Mutating a minibinder against ribosomal protein S18-alanine N-acetyltransferase

The target is ribosomal protein S18-alanine N-acetyltransferase from Acetobacteraceae.

Target sequence: MRVWPVDAVGPEAARALSDLHEACFPSGEAWSAPNIRNLLAMPGCCAWVVATHDGLAGLVIARKALDEAEILTLCVAPDYRRRGVAQSLLKRMSESMKHAKVEKIFLEVRADNAAARTLYTSAGYSRCGFRANYYSDGSNAIVMCANLSDSL

Starting binder sequence: MSPEEKTELLNNILEKYRDIVEEIVEKHPDDLEKAEEILEKEYEKTLKELEEKGQITLKGLSKSSPFYNYSELLIDVAKSMLRETREDALQ

Structure prediction before any mutation:
């Protein structure tokens, strides 16, 4: 899958990102186009997309600070699932983070989200923490990490 | 054009911009504003070439066109590639 960077967006591009996010997350948890524009304008914030004729198939947004980065969201349009889109996004993001001297990437995932945990494990992430009652509904989170510097 | 062919056209346009971006950064490494101006002109030229091939219509772009909903995304991605390439070259 071909993956493209996005570091700042106009209103129409932000709507495309927001539309994808809305297709992937429950009402009330999806990010608005203005919020996505503001997020991408923040220092260290970066994103990558997979584009198709009728929309975005996938999006990853991450934020780097010093030698660490955090995945803020990863989503794949329902019609494009199980086609390697998420793996392509994570690979391209990891390559960029490694070039920028990031040593560790981390994320939080709901402990009961087996599909996401399997995806991140297959991408080389492992469990490195646990956060009890992390989400507003009282759900727990697993912290997953990938170390980028161990290949040197 | 089929959905797959439209997707391939879109991604081929972005690949063309990657090549153009590398050339622009090589020629204008210290002037981002000039580099972006040149990129925008190349974007307009690309759209005109596609219109001459009958792949899009620039006048009164239809909301069903693969480029109507993505015209600002295409240029935003191209500018993102420009900034990334420039930052890499300055390291």
């Amino acid at each position: 899958m071909r993956v493209w960077p996005v570091d700042a967006v106009g209103p129409e591009a932000a709507r495309a990102l927001s539309d994808l996010h809305e297709a992937c997350f429950p009402s009330g948890e999806a990010w608005s186009a203005p919020n996505i524009r503001n997020l991408l304008a923040m220092p260290g914030c970066c994103a990558w997309v997979v584009a198709t004729h009728d929309g975005l198939a996938g999006l990853v947004i991450a934020r780097k600070a010093l030698d660490e980065a955090e995945i803020l969201t990863l989503c794949v349009a329902p019609d494009y699932r199980r086609r390697g889109v998420a793996q392509s996004l994570l690979k391209r993001m990891s390559e960029s983070m490694k070039h920028a001297k990031v040593e560790k990437i981390f994320l939080e995932v709901r402990a009961d989200n087996a599909a996401a945990r399997t995806l991140y494990t297959s991408a080389g992430y492992s469990r490195c923490g646990f956060r009890a009652n992390y989400y507003s509904d009282g759900s727990n989170a697993i912290v997953m990490c990938a170390n980028l510097s161990d290949s040197l | 054009m089929s959905p797959e062919e439209k997707t391939e056209l879109l991604n081929n346009i972005l690949e063309k911009y990657r090549d153009i971006v590398e050339e622009i950064v090589e020629k204008h490494p210290d002037d981002l504003e000039k580099a972006e101006e040149i990129l925008e002109k190349e974007y307009e030229k690309t759209l005109k070439e596609l219109e001459e091939k009958g792949q899009i219509t620039l006048k009164g772009l239809s909301k069903s066109s693969p480029f109507y909903n993505y015209s600002e995304l295409l240029i935003d991605v191209a500018k993102s590639m420009l900034r990334e390439t420039r930052e890499d070259a300055l390291q």

Every structure and every effect on binding described here comes from a prediction model, with no laboratory measurement behind it.

The first mutant changes the binder's phenylalanine 67 to lysine, which is predicted to be highly beneficial for binding. Neither side chain keeps steady contact with the target, but nearby in helix 3, Tyr68 now meets the target's Glu12, and Asn69 meets Glu12 and Arg15. The benefit may be indirect, with a water-friendly residue letting this end of the helix settle differently. This mutant becomes the working design.

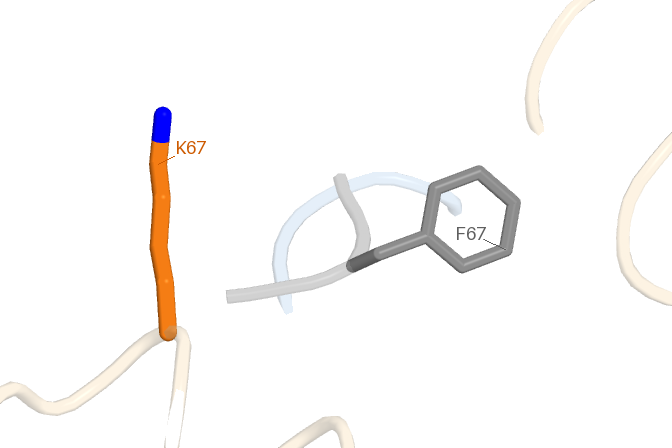
Phenylalanine 67 to lysine, with the old side chain in gray and the new in orange; target residues, blue in these close-ups, are too distant to appear here. Dashes in these pictures mark polar contacts in a single prediction; the text counts only contacts that most of the models share.

Per the model, changing threonine 7 to aspartate and methionine 81 to arginine probably lowers affinity sharply. Asp7, in helix 1, keeps threonine's contacts with the target's Thr52 and His53. Met81 lay against the target's Trp4 and Pro5, whereas arginine reaches only Trp4, and the binder's Glu8 and Asn12 let go of the target's Arg2. A charge may suit that nonpolar patch poorly, though either mutation could be responsible.

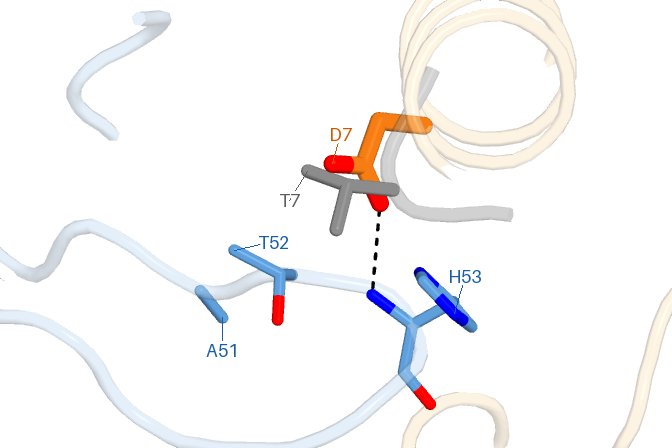
Threonine 7 to aspartate, beside the target's Ala51, Thr52 and His53.

Engineered into the working design, threonine 7 to leucine plus leucine 14 to phenylalanine is expected to loosen binding greatly. The model cannot place this mutant with any certainty, so only the old contacts offer clues. Leucine lacks the hydroxyl that Thr7 offers the target's His53, and phenylalanine adds bulk where Leu14 rests against the target's Trp4.

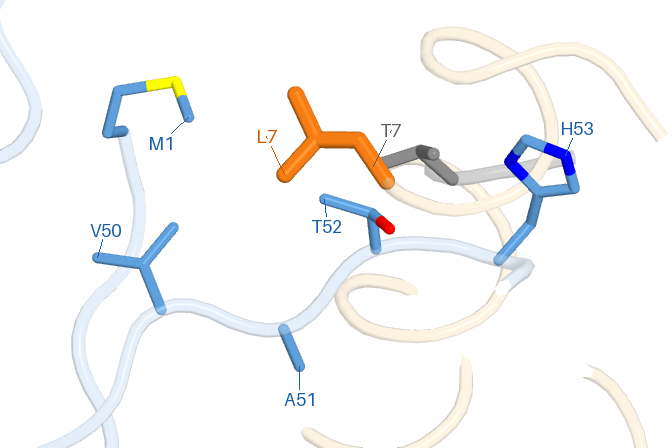
Threonine 7 to leucine, overlaid on the earlier pose near the target's Ala51, Thr52 and His53.

As far as binding goes, leucine 73 to proline is predicted to be severely detrimental, and no reliable complex emerges. Leu73 reaches from helix 3 into a hydrophobic patch formed by the target's Val6, Ala13, Ala16, Leu17 and Leu56. Proline would fill less of it, and its missing backbone NH would probably disturb the helix too.

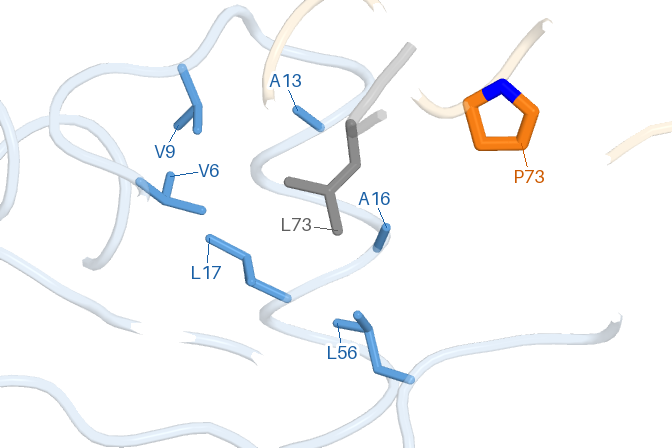
Leucine 73 to proline, overlaid on the earlier pose among the target's Val6, Ala13, Ala16, Leu17 and Leu56.

Asparagine 11 to alanine with tyrosine 70 to phenylalanine probably costs a great deal of affinity, according to the model, which leaves the binder's position unresolved. Asn11 hydrogen bonds to the target's Trp4 and the backbone of Ala51, and Tyr70 to the backbone of Thr52 and Gly55. Both mutations strip away polar groups that plausibly hold the binder in register, and their effects cannot be separated.

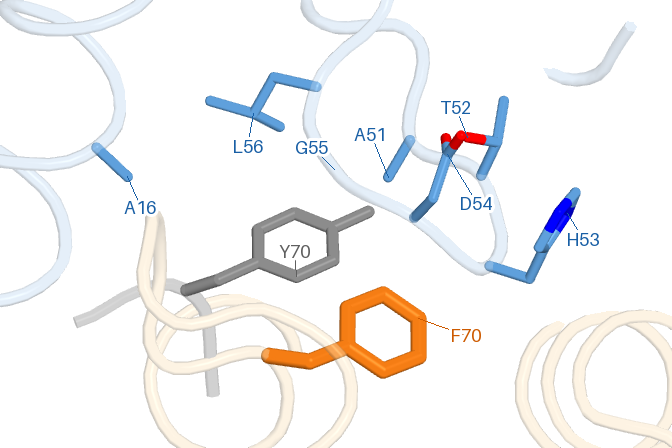
Tyrosine 70 to phenylalanine, with the target's stretch from Ala51 to Leu56.

Introducing glutamate 8 to phenylalanine and leucine 73 to glutamate weakens predicted binding drastically, again without a trustworthy pose. The first removes a salt bridge to the target's Arg2. The second puts a carboxylate where leucine met the hydrophobic patch, and burying a charge is usually expensive. Either could account for the loss.

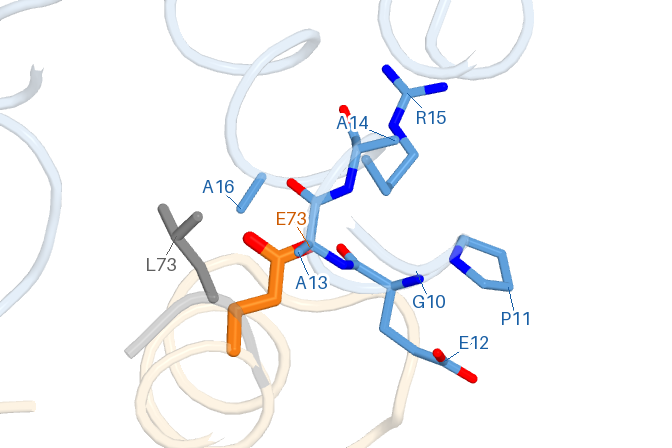
Leucine 73 to glutamate, overlaid on the earlier pose beside the target's Gly10 through Ala16.

For binding, tyrosine 70 to tryptophan is computed to be detrimental. The larger ring lies along the target's Thr52 through Gly55, but gives up tyrosine's backbone hydrogen bonds and its contact with Leu56. The binder's Leu73 also slips off the target's Leu17. This site seems to reward tyrosine's shape and hydroxyl over extra aromatic surface. The working design still carries only Lys67.

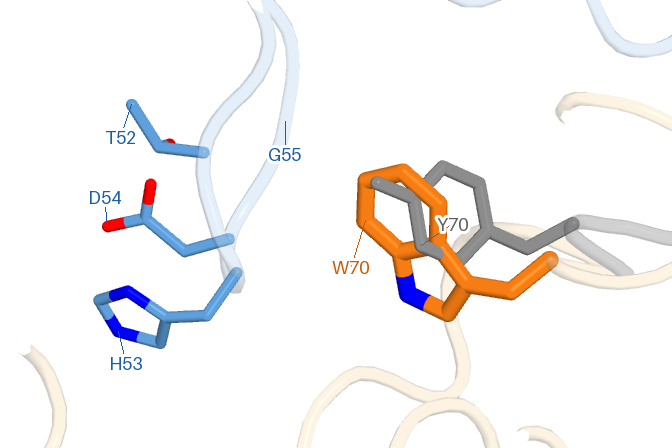
Tyrosine 70 to tryptophan, against the target's Thr52, His53, Asp54 and Gly55.

The model suggests that asparagine 69 to glutamine boosts affinity. Both residues touch the target's Glu12 and Arg15, and the only other change is that the binder's Asp76 leaves the target's Ala13, so the contacts do not explain the gain. Glutamine's longer reach and greater liking for helices may help. Gln69 joins the working design.

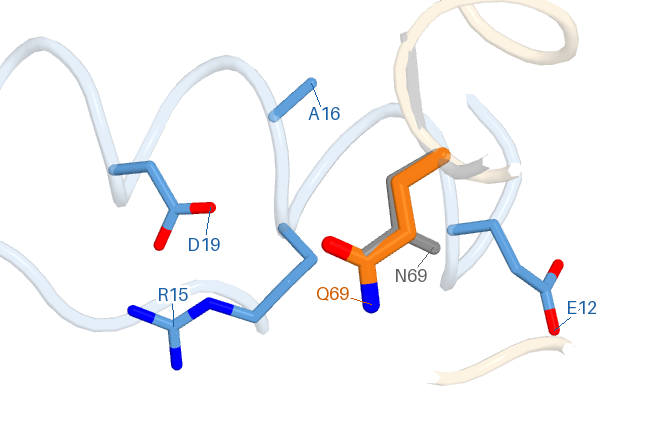
Asparagine 69 to glutamine, near the target's Glu12, Arg15, Ala16 and Asp19.

Built into the working design, proline 3 to lysine is predicted to preserve binding. Proline only grazes the target's His53, and lysine makes fuller contact to no evident benefit, perhaps because this tip of helix 1 sits at the rim of the interface. Pro3 stays.

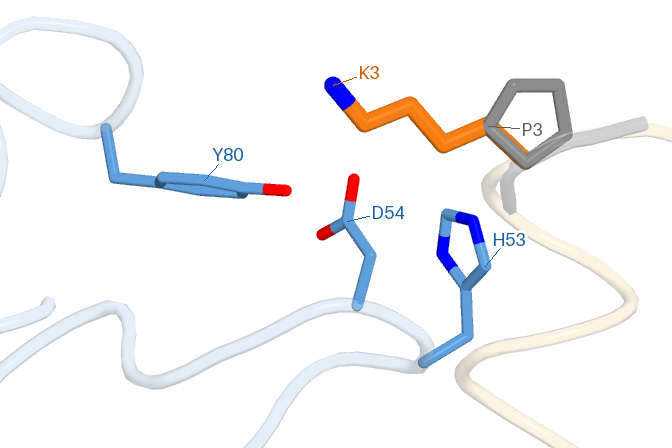
Proline 3 to lysine, near the target's His53, Asp54 and Tyr80.

Leucine 14 to methionine together with serine 80 to phenylalanine is predicted to be very harmful to binding, and the model finds no dependable arrangement. Methionine is a modest change for the residue facing the target's Trp4. Ser80, however, nestles against the target's Pro5 and Val6 and hydrogen bonds to both the backbone and side chain of Asp7. A phenyl ring lacks the hydroxyl and may not fit, making it the likelier suspect.

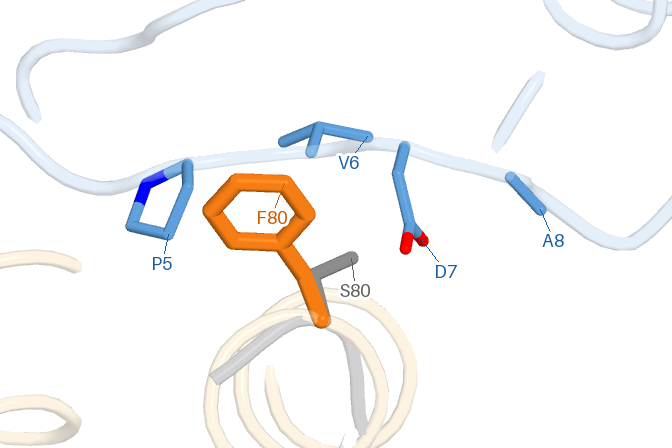
Serine 80 to phenylalanine, overlaid on the earlier pose by the target's Pro5, Val6, Asp7 and Ala8.

By the model's estimate, lysine 63 to asparagine lowers affinity steeply. This loop lysine merely brushes the target's Glu12, and asparagine makes no lasting contact. Meanwhile the binder's Tyr68 shifts from the target's Glu12 to Ala16 and Gly55, and Gln69 loses the target's Arg15. So slight a direct contact hardly explains the drop, but the lysine may help position the start of helix 3.

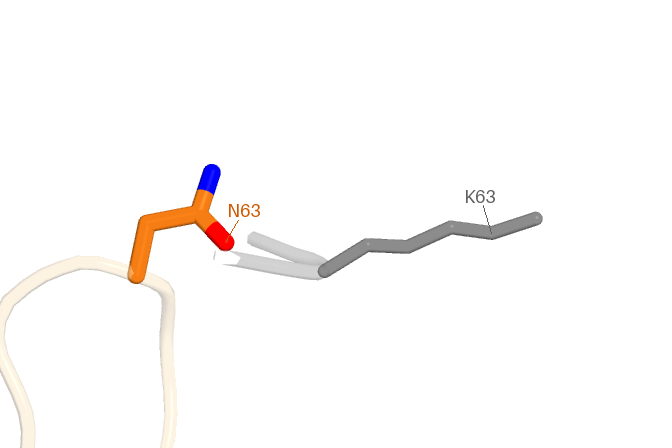
Lysine 63 to asparagine, with no target residue near enough to show.

Added to the working design, asparagine 12 to aspartate and lysine 53 to glutamate should leave predicted binding about where it is. Asp12 turns a hydrogen bond with the target's Arg2 into a salt bridge, while binder position 53, in helix 2, stays clear of the target. Arg2 already pairs with the binder's Glu8, so another acid may add little. Neither mutation is kept.

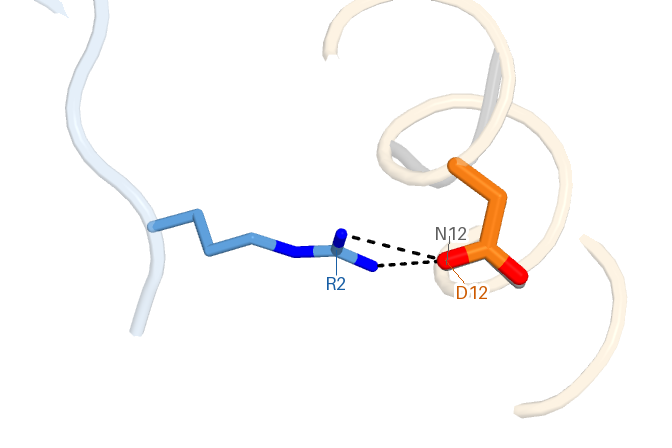
Asparagine 12 to aspartate, beside the target's Arg2.

Where binding is concerned, arginine 18 to methionine with glutamate 72 to arginine is modelled as detrimental. Met18 still touches the target's Trp4. Arg72 still touches the target's Glu12 and removes a close pairing of negative charges, which ought to help, though no salt bridge forms. The contacts explain neither the loss nor which mutation causes it.

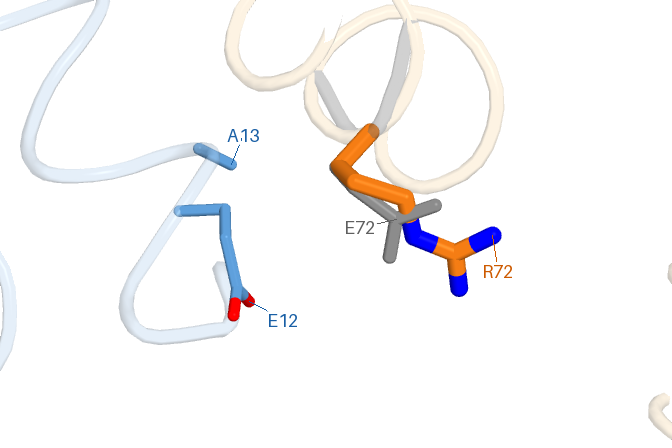
Glutamate 72 to arginine, next to the target's Glu12 and Ala13.

Per the model, leucine 10 to phenylalanine probably reduces affinity by a wide margin. The ring keeps leucine's contacts with the target's Ala51 and Thr52 and adds Trp4. But the binder's Thr7 loses its hydrogen bonds to the target's His53, and Glu8 its salt bridge to Arg2, although new salt bridges form elsewhere. The extra bulk appears to push helix 1 out of its seat.

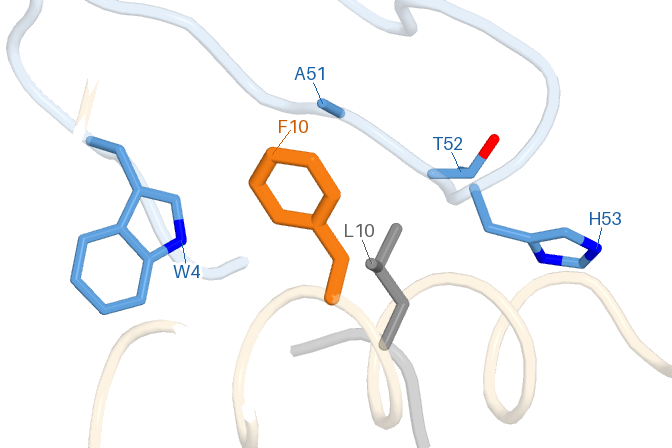
Leucine 10 to phenylalanine, among the target's Trp4, Ala51, Thr52 and His53.

Placed in the working design alone, leucine 14 to methionine is expected to maintain binding. Methionine is similarly sized and nonpolar, and leans on the target's Trp4 as leucine does. That points to Phe80 as the main trouble in the earlier double mutant. Leu14 is retained.

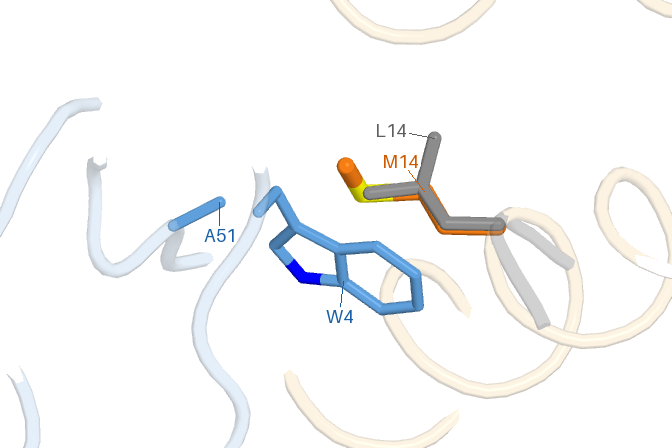
Leucine 14 to methionine, near the target's Trp4 and Ala51.

Glutamine 55 to phenylalanine combined with glutamate 72 to lysine is predicted to benefit binding. The loop glutamine had no stable partner, whereas Phe55 rests against the target's His53. Lys72 replaces a like charge beside the target's Glu12 with an opposite one and also reaches Ala13, while the binder's Glu15 gains a salt bridge to the target's Arg2. Either mutation may contribute, and since the Arg72 mutant fared worse, positive charge here is no guarantee. Both enter the working design.

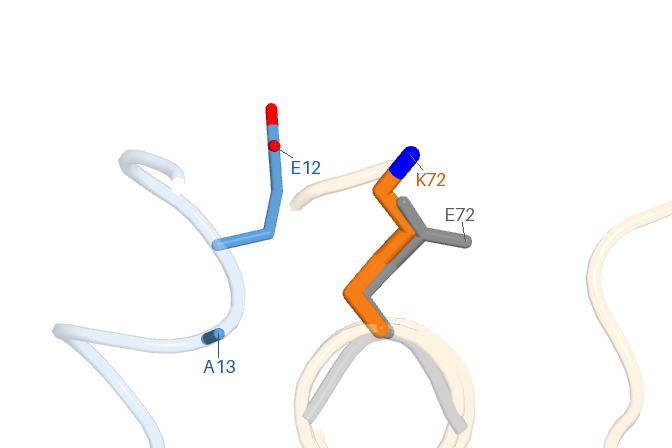
Glutamate 72 to lysine, beside the target's Glu12 and Ala13.

The model indicates that glutamine 69 to tyrosine with lysine 72 to tyrosine cuts affinity heavily, and it settles on no convincing complex. Gln69 and Lys72 are flexible, polar residues that share the target's Glu12, with Arg15 and Ala13 on either side. A pair of stiff rings may be too bulky for this charged surface.

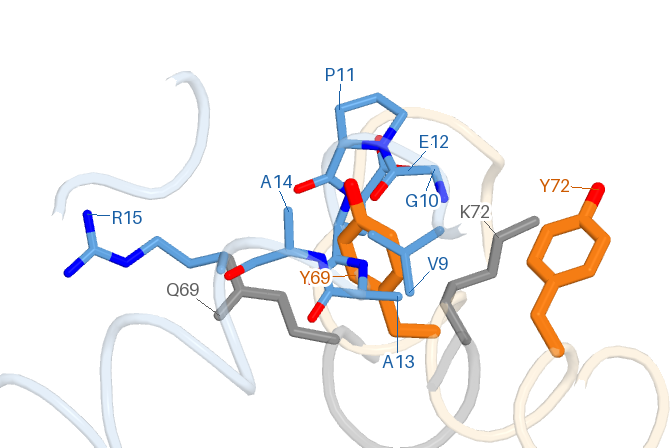
Glutamine 69 and lysine 72 to tyrosine, overlaid on the earlier pose along the target's Val9 through Arg15.

Engineered into the working design, leucine 10 to tyrosine plus lysine 67 to methionine loosens modelled binding greatly. Tyr10 abandons the target's Ala51 and Thr52 for His53, which the binder's Pro3 and Phe55 no longer reach. Met67 loses lysine's faint contact with that histidine. The result echoes the poor showing of Phe10, though removing the helpful Lys67 could matter too.

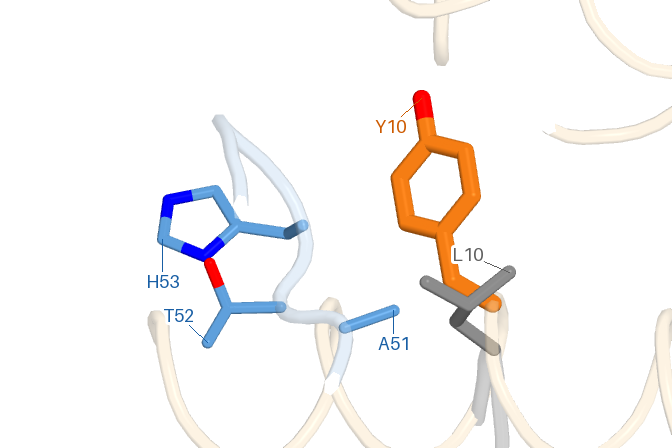
Leucine 10 to tyrosine, by the target's Ala51, Thr52 and His53.

The best design overall carries phenylalanine 67 to lysine, asparagine 69 to glutamine, glutamine 55 to phenylalanine and glutamate 72 to lysine. It is predicted to bind far better than the starting design, and the model is confident about its interface.

Final binder sequence: MSPEEKTELLNNILEKYRDIVEEIVEKHPDDLEKAEEILEKEYEKTLKELEEKGFITLKGLSKSSPKYQYSKLLIDVAKSMLRETREDALQ

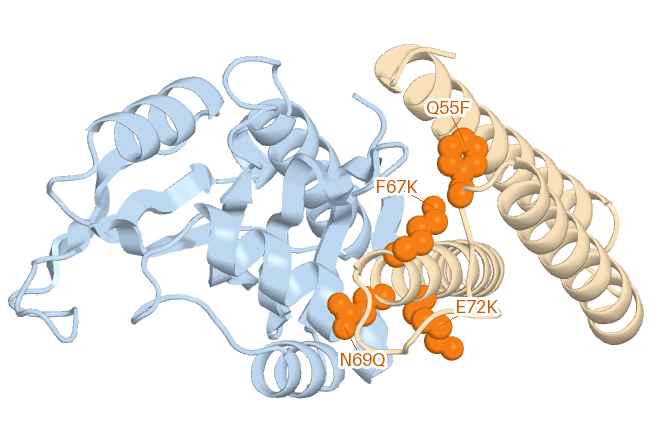
The final complex, with the target in pale blue, the binder in pale orange and the mutated side chains as orange spheres.

The predictions favor a binder that meets this target with helices 1 and 3 and closely fitted side chains. In helix 1, that means a leucine at 10 against the target's Ala51 and Thr52, and leucine or methionine at 14 against Trp4, with Thr7, Glu8 and Asn11 supplying polar contacts to the target's His53, Arg2 and Trp4. In helix 3, it means tyrosine at 70 to hydrogen bond with the target's backbone, leucine at 73 for the hydrophobic patch, a small polar serine at 80 beside the target's Asp7, and probably a nonpolar residue at 81.

Around the target's Glu12 and Arg15, the model prefers long, flexible, polar residues, namely Lys63 and Gln69, with Lys67 close by. Lys72 and Phe55 are supported only as a pair. The changes to avoid are aromatic rings at binder positions 10 and 80, tryptophan at 70, proline at 73 and asparagine at 63, and, on the evidence of double mutants alone, a charge at 73 or paired tyrosines at 69 and 72.